The target is a DUF1858 domain-containing protein from Eubacteriales, possibly a single domain of it.

Target sequence: MTKEVIDMAKVTKDMLIGEIIGLDPQMPVVLMEGGMHCVGCPSSQAESLEEAAMVHGIEPDVLVARLNAYLDSVSK

Starting nanobody, numbered sequentially along its chain: QLQLVESGGGLVQAGGSLRLSCTASGSTYGEGWFRQGPGKEREFVAYIDLRLGSTYYADSVKGRFTISRDNAKNTLYLQMNSLKSEDTAVYYCAAEDGTNGYSVVWGKGTRVTVSS

Predicted starting complex, target first:
Amino acid sequence: MTKEVIDMAKVTKDMLIGEIIGLDPQMPVVLMEGGMHCVGCPSSQAESLEEAAMVHGIEPDVLVARLNAYLDSVSK
Amino acid sequence: QLQLVESGGGLVQAGGSLRLSCTASGSTYGEGWFRQGPGKEREFVAYIDLRLGSTYYADSVKGRFTISRDNAKNTLYLQMNSLKSEDTAVYYCAAEDGTNGYSVVWGKGTRVTVSS
């Protein structure tokens, strides 16, 4: 483990809503605070973050930043 | 309606520093900086969550750029140190509109040019 490329626990806009929800128990809340109110239904969970954000008129890159800021705050 | 006004851009030599400002006309949930270099797509630079105070940076700027906020002035800052020619871009502030829960508002942009 002397050299390691770490890219773990980062949300990307390609990830499915269902995958993102699984990263942390508060992810549904963080998504809803970002304007994504329909995270619990099966069709929403099968969409990428980018697809879902565009449907709701939300900038996906800003939402990604919000989610990653949250994950960084709860790491450790 | 929420509006964002950026300032602080300019011409600076490599290794120099600049501080960008972005004043919001209303409530926001989170604010960030993005940039668009010549012939490139707009890319993320830095974000701050106004409720939690948590921050997130693009790998390319970590350790050189610091995002911060003066809540009394409703103003977002980006302190840019150790500037490089690849930092040359139009810098945009963005805010998550607290009164319109689902939208992001963008500033007009401020140009930063880093000369070698």

All structures and binding outcomes here are computed predictions, not measurements.

## Step 1: Position 47

What happens on mutating the binder's tyrosine 47 to proline?

Prediction: The modelled interaction gets far weaker than that of the starting design, which remains the baseline. Tyr47 lies against the target's helical Ala65, Arg66 and Ala69 and hydrogen-bonds to Arg66. With proline, which removes the aromatic ring and may distort the backbone, no reliable complex emerges.

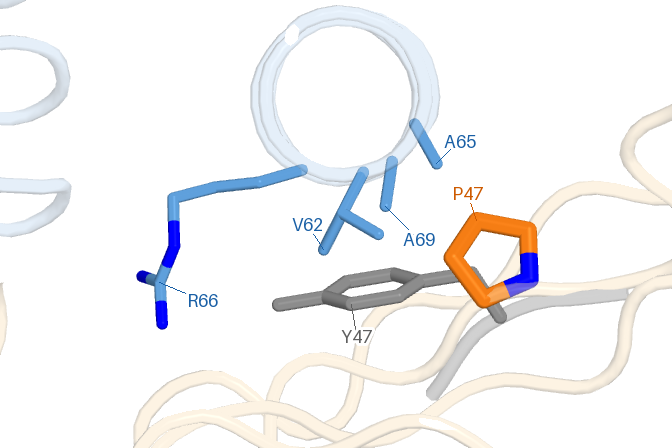
Tyrosine 47 (old, gray) to proline (new, orange), overlaid on the earlier pose beside target Ala65, Arg66 and Ala69 (blue). In every panel, a dashed line is a polar contact in that particular model; some don't hold up in repeat predictions, and the text doesn't count them.

## Step 2: Positions 29 and 51

How does the binder fare with tyrosine 29 to threonine plus arginine 51 to glycine?

Prediction: Binding is about unchanged, and neither mutation is kept. Either residue at 29 only grazes target Arg66. Arg51's salt bridge to target Glu33 disappears, as does binder Trp106's packing against target Val62, suggesting both are dispensable here.

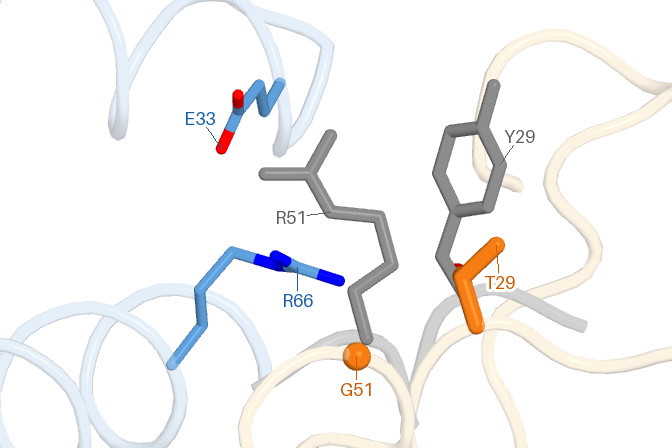
Arginine 51 to glycine and tyrosine 29 to threonine, with target Glu33 and Arg66.

## Step 3: Position 29

What does tyrosine 29 to threonine do alone?

Prediction: The variant is level by the score, so the baseline stays. Position 29 loses its faint contact with target Arg66, and binder Tyr47 loses its hydrogen bond to that residue, at no apparent cost.

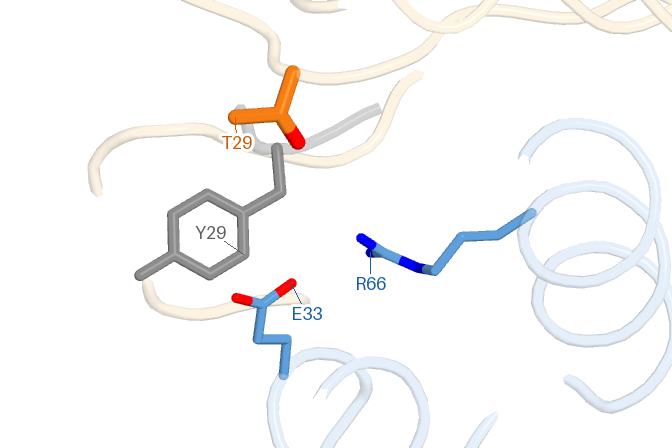
Tyrosine 29 to threonine, with target Glu33 and Arg66.

## Step 4: Positions 52 and 102

What comes of pairing leucine 52 to phenylalanine with tyrosine 102 to glycine?

Prediction: The modelled interaction holds steady, and the pair is set aside. Leu52 skims target Tyr70, while phenylalanine finds no lasting partner. Gly102 trades tyrosine's packing against target Gly35 for glancing contacts with target Gly34, Gly35 and Ile58.

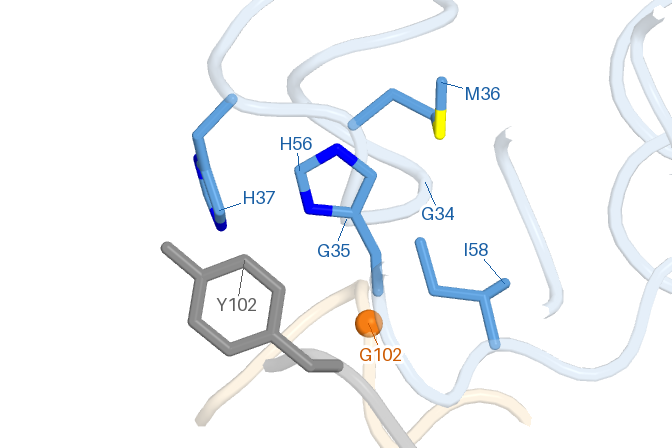
Tyrosine 102 to glycine, with target Gly34, Gly35 and Ile58.

## Step 5: Position 47

How does tyrosine 47 to alanine compare with the baseline?

Prediction: It is a far poorer predicted binder and is dropped. Tyrosine's contacts with target Ala65, Arg66 and Ala69 give way to an uncertain placement. Alanine is easier on the backbone than proline, so the missing aromatic ring probably explains both results.

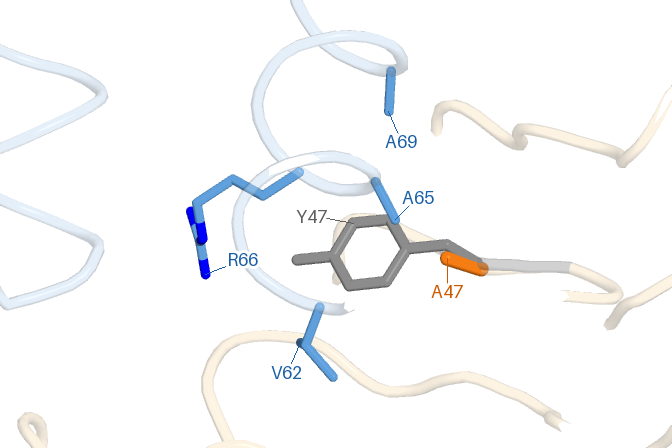
Tyrosine 47 to alanine, overlaid on the earlier pose beside target Ala65, Arg66 and Ala69.

## Step 6: Positions 29 and 102

What follows from tyrosine 29 to serine together with tyrosine 102 to glutamine?

Prediction: The design is predicted to bind more tightly and becomes the baseline. Ser29 hydrogen-bonds to target Arg66, which Tyr29 only brushed, although binder Tyr47 loses its own bond there. Gln102 extends packing from target Gly35 to Glu33 and Gly34, and hydrogen-bonds to the Glu33 backbone. These slimmer polar groups may reach their partners more easily, but neither can be credited alone.

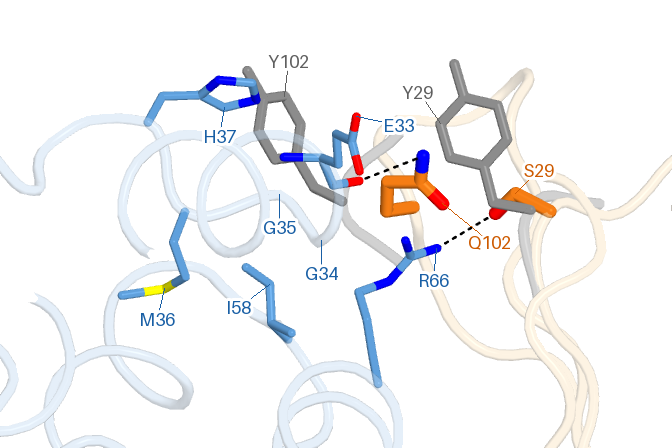
Tyrosine 102 to glutamine and tyrosine 29 to serine, with target Glu33, Gly34, Gly35 and Arg66.

## Step 7: Position 102

What is the effect of glutamine 102 to lysine?

Prediction: The modelled interaction gets weaker, so Gln102 stays. Lysine only grazes target Gly35, giving up the packing along Glu33 to Gly35 and the backbone hydrogen bond. A neutral amide seems to suit this helix end better than a charged amine.

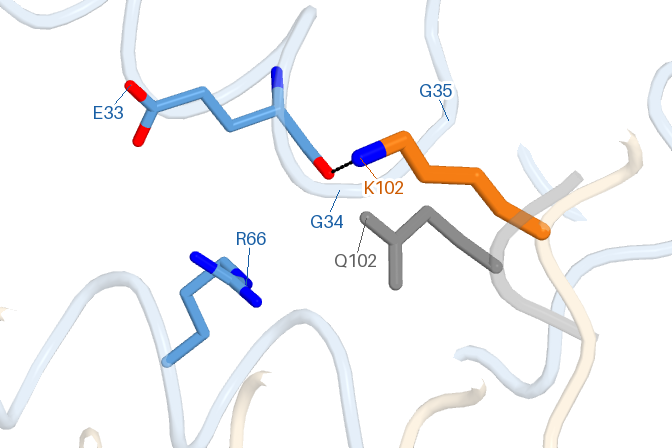
Glutamine 102 to lysine, with target Glu33, Gly34 and Gly35.

## Step 8: Position 54

How does the design respond to serine 54 to leucine?

Prediction: It is a better predicted binder, and Leu54 joins the baseline. Serine rests against target Ala69, whereas leucine also reaches Ser73, one helical turn along. The larger nonpolar side chain plausibly buries more of this helix face.

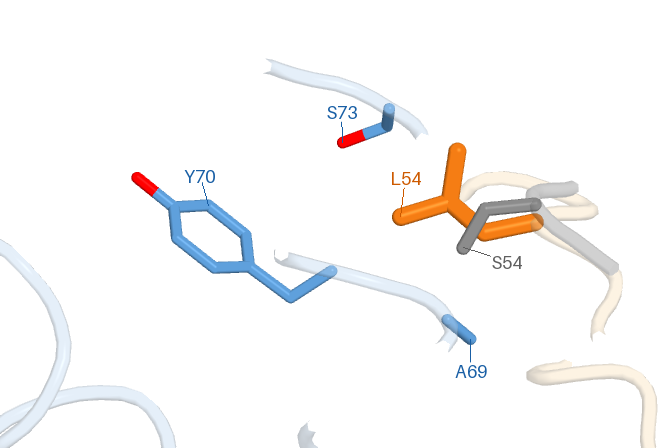
Serine 54 to leucine, with target Ala69, Tyr70 and Ser73.

## Step 9: Position 52

What changes with leucine 52 to arginine?

Prediction: The variant is superior by the score and is carried forward. Leu52 has no stable contact in the baseline, but arginine forms a salt bridge with target Glu33 and lies against Tyr70. Its reach and positive charge apparently outweigh any repulsion from binder Asp49, now close to that same glutamate.

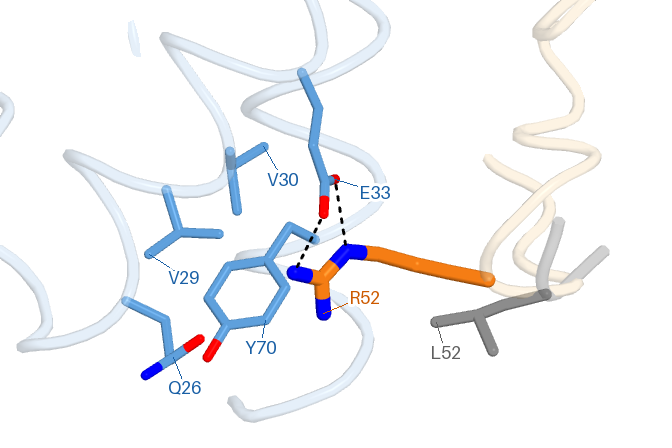
Leucine 52 to arginine, with target Glu33 and Tyr70.

## Step 10: Position 52

Where does arginine 52 to asparagine lead?

Prediction: This design is predicted to bind much more weakly, so Arg52 remains. The short, neutral asparagine loses both target Glu33 and Tyr70. Binder Asp49 no longer sits near Glu33, but binder Arg51 approaches the like-charged target Arg66, and binder Trp106 leaves target Val62. These wider shifts may add to the cost.

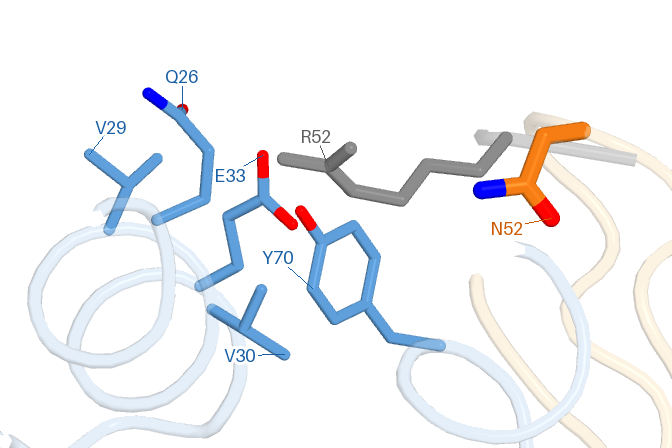
Arginine 52 to asparagine, with target Glu33 and Tyr70.

## Step 11: Position 30

What results from glycine 30 to glutamate?

Prediction: The mutation is far inferior by the score and is discarded. Gly30 lightly touches target Arg66, yet an opposite charge here yields no dependable complex. There may be too little room for a side chain, though the contacts do not settle this.

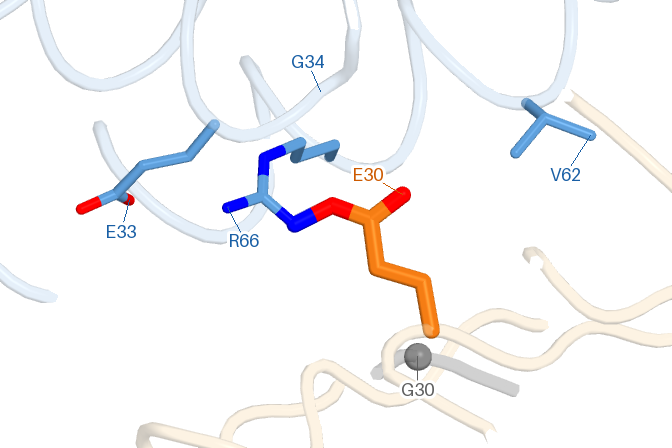
Glycine 30 to glutamate, with target Glu33, Val62 and Arg66.

## Step 12: Position 54

How does leucine 54 to tryptophan turn out?

Prediction: It gives a poorer predicted binder, and Leu54 stays. Tryptophan keeps target Ala69 and Ser73 and adds Val30 and Tyr70, while binder Asp49 ends up farther from target Glu33. However, binder Arg52 loses its packing on Tyr70, and binder Ser29 its hydrogen bond to target Arg66. The bulky ring seems to gain contacts at its neighbours' expense.

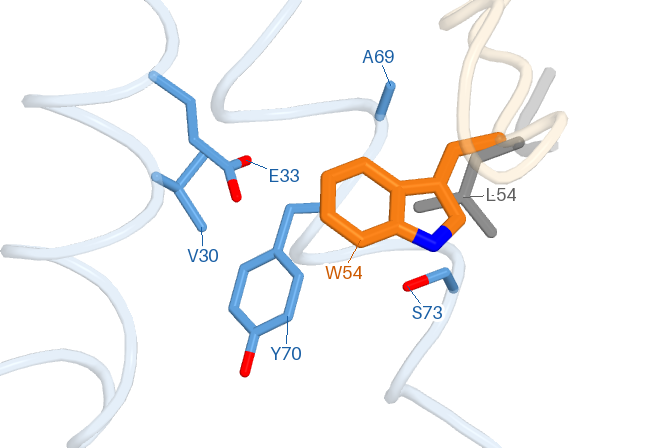
Leucine 54 to tryptophan, with target Val30, Ala69, Tyr70 and Ser73.

## Step 13: Positions 52 and 96

What do arginine 52 to tyrosine and glutamate 96 to tryptophan do together?

Prediction: The modelled interaction gets much weaker, and the baseline stands. Arg52 pairs with target Glu33, while Glu96 pairs with target Arg66 and touches Val62. The doubly aromatic variant cannot be placed reliably, perhaps because neither salt bridge can form, but each mutation's share is unknown.

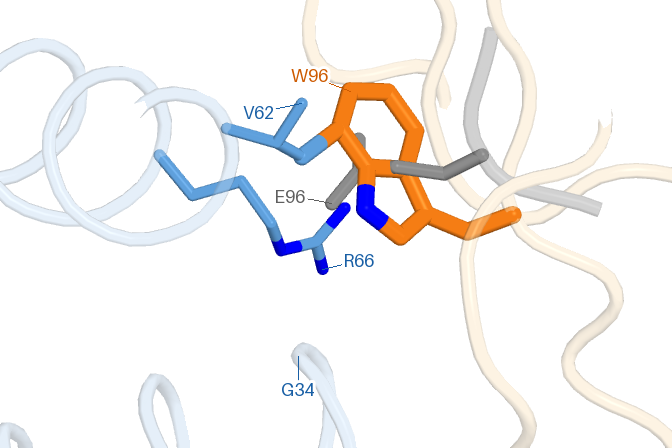
Glutamate 96 to tryptophan, with target Gly34, Val62 and Arg66.

## Step 14: Position 49

What happens when aspartate 49 to arginine reverses a binder charge?

Prediction: A far poorer predicted binder results, and Asp49 is retained. Aspartate sits near target Glu33 but forms a salt bridge with target Arg66. Arginine leaves the binding arrangement uncertain, suggesting that complementing Arg66 matters more than relieving repulsion with Glu33.

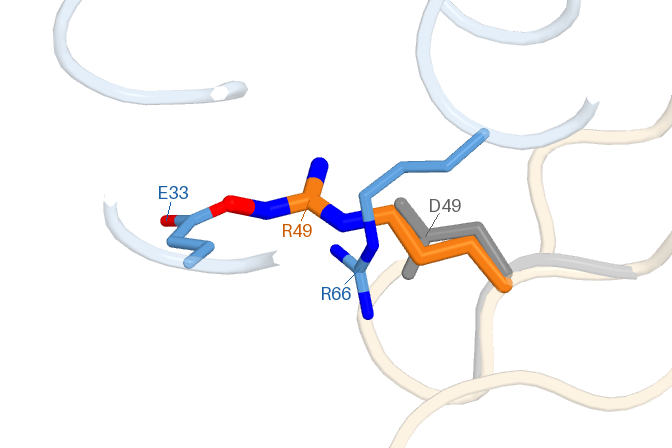
Aspartate 49 to arginine, with target Glu33 and Arg66.

## Step 15: Position 104

How does valine 104 to glutamine fare?

Prediction: The variant is predicted to bind more weakly and is not kept. Glutamine preserves valine's contacts with target Glu59 and Val62, adds Ile58 and hydrogen-bonds to the Glu59 backbone. The contacts do not explain the decline, though confining a flexible polar side chain may carry a cost.

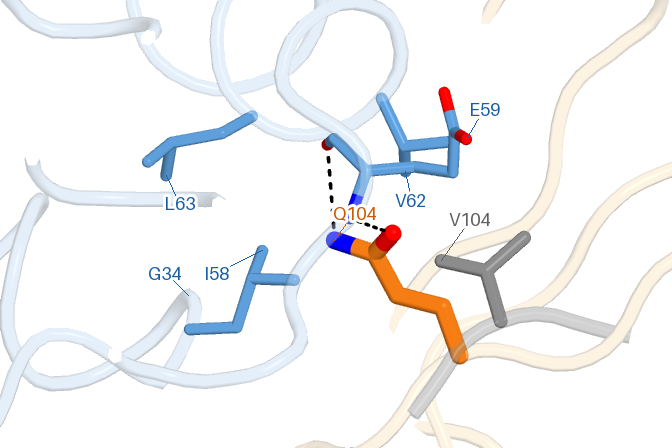
Valine 104 to glutamine, with target Ile58, Glu59 and Val62.

## Step 16: Positions 47 and 54

What is the outcome of tyrosine 47 to leucine with leucine 54 to lysine?

Prediction: By the score, the pair is far inferior, and both are dropped. In the baseline, Tyr47 covers target Ala65, Arg66 and Ala69, again hydrogen-bonding to Arg66, and Leu54 covers target Ala69 and Ser73. The variant has no trustworthy placement, echoing earlier losses of Tyr47, although lysine may contribute.

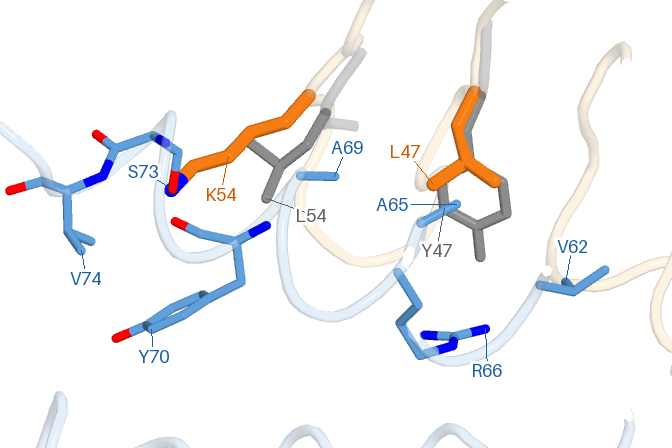
Tyrosine 47 to leucine and leucine 54 to lysine, overlaid on the earlier pose beside target Ala65, Arg66, Ala69 and Ser73.

## Step 17: Positions 56 and 96

What about tyrosine 56 to histidine alongside glutamate 96 to tryptophan?

Prediction: Much weaker binding is expected, so the baseline holds. Tyr56 packs against target Asn68, Ala69 and Asp72, and Glu96 pairs with target Arg66, but their replacements give no convincing complex. Trp96 is a suspect shared with step 13, yet it is never tested alone.

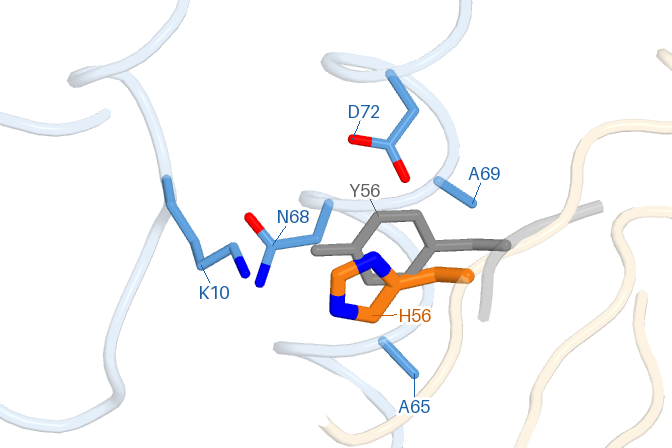
Tyrosine 56 to histidine, with target Asn68, Ala69 and Asp72.

## Step 18: Position 56

What does tyrosine 56 to arginine bring?

Prediction: The modelled interaction gets far weaker, and Tyr56 stays. The binder docks differently, with position 56 leaving target Asn68, Ala69 and Asp72. Arginine instead touches target Leu16 and Ala46, hydrogen-bonds to the Ala46 backbone and forms a salt bridge with target Glu51. The tyrosine ring probably helps hold the original orientation.

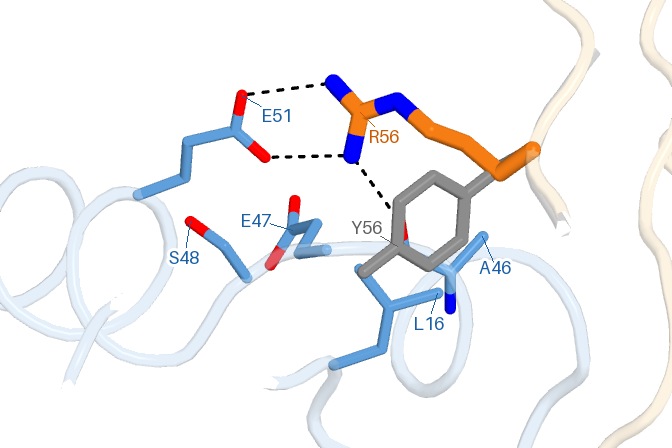
Tyrosine 56 to arginine, with the old binder overlaid on the new pose beside target Leu16, Ala46 and Glu51.

## What does this target want from a binder?

The best design comes from step 9 and is a far better predicted binder than the start, with a confidently modelled interface. It carries tyrosine 29 to serine, leucine 52 to arginine, serine 54 to leucine and tyrosine 102 to glutamine.

Final sequence: QLQLVESGGGLVQAGGSLRLSCTASGSTSGEGWFRQGPGKEREFVAYIDLRRGLTYYADSVKGRFTISRDNAKNTLYLQMNSLKSEDTAVYYCAAEDGTNGQSVVWGKGTRVTVSS

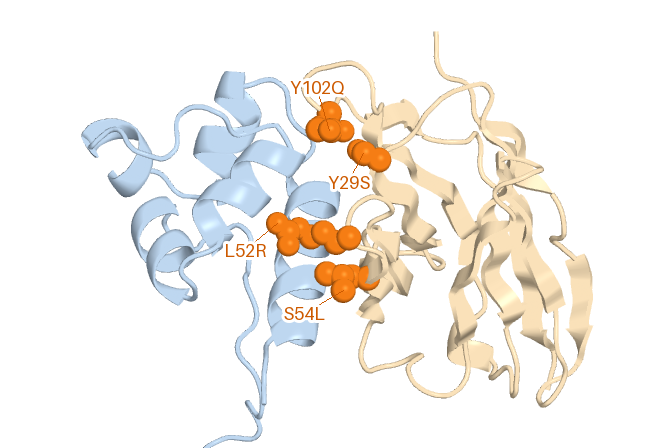
The whole final complex, with the target pale blue, the binder pale orange and side chains that differ from the start as orange spheres.

The predictions favor covering the target helix from Ala65 to Ser73 with the binder's aromatic Tyr47 and Tyr56 and the medium-sized, nonpolar Leu54. Around target Arg66, they favor the binder's acidic Asp49 and Glu96, accompanied by the small hydrogen-bonding Ser29, though only Asp49 is tested alone. The binder's long, positive Arg52 suits target Glu33 and Tyr70, and its compact Val104 suits target Glu59 and Val62. Its neutral Gln102 lies against target Gly34 and Gly35, without the earlier backbone hydrogen bond.

The predictions disfavor removing either helix-facing tyrosine, reversing the binder's charge at 49, or placing glutamate at 30, asparagine at 52 or lysine at 102. Extra contacts alone are not enough, as tryptophan at 54 and glutamine at 104 both touch more of the target yet weaken predicted binding.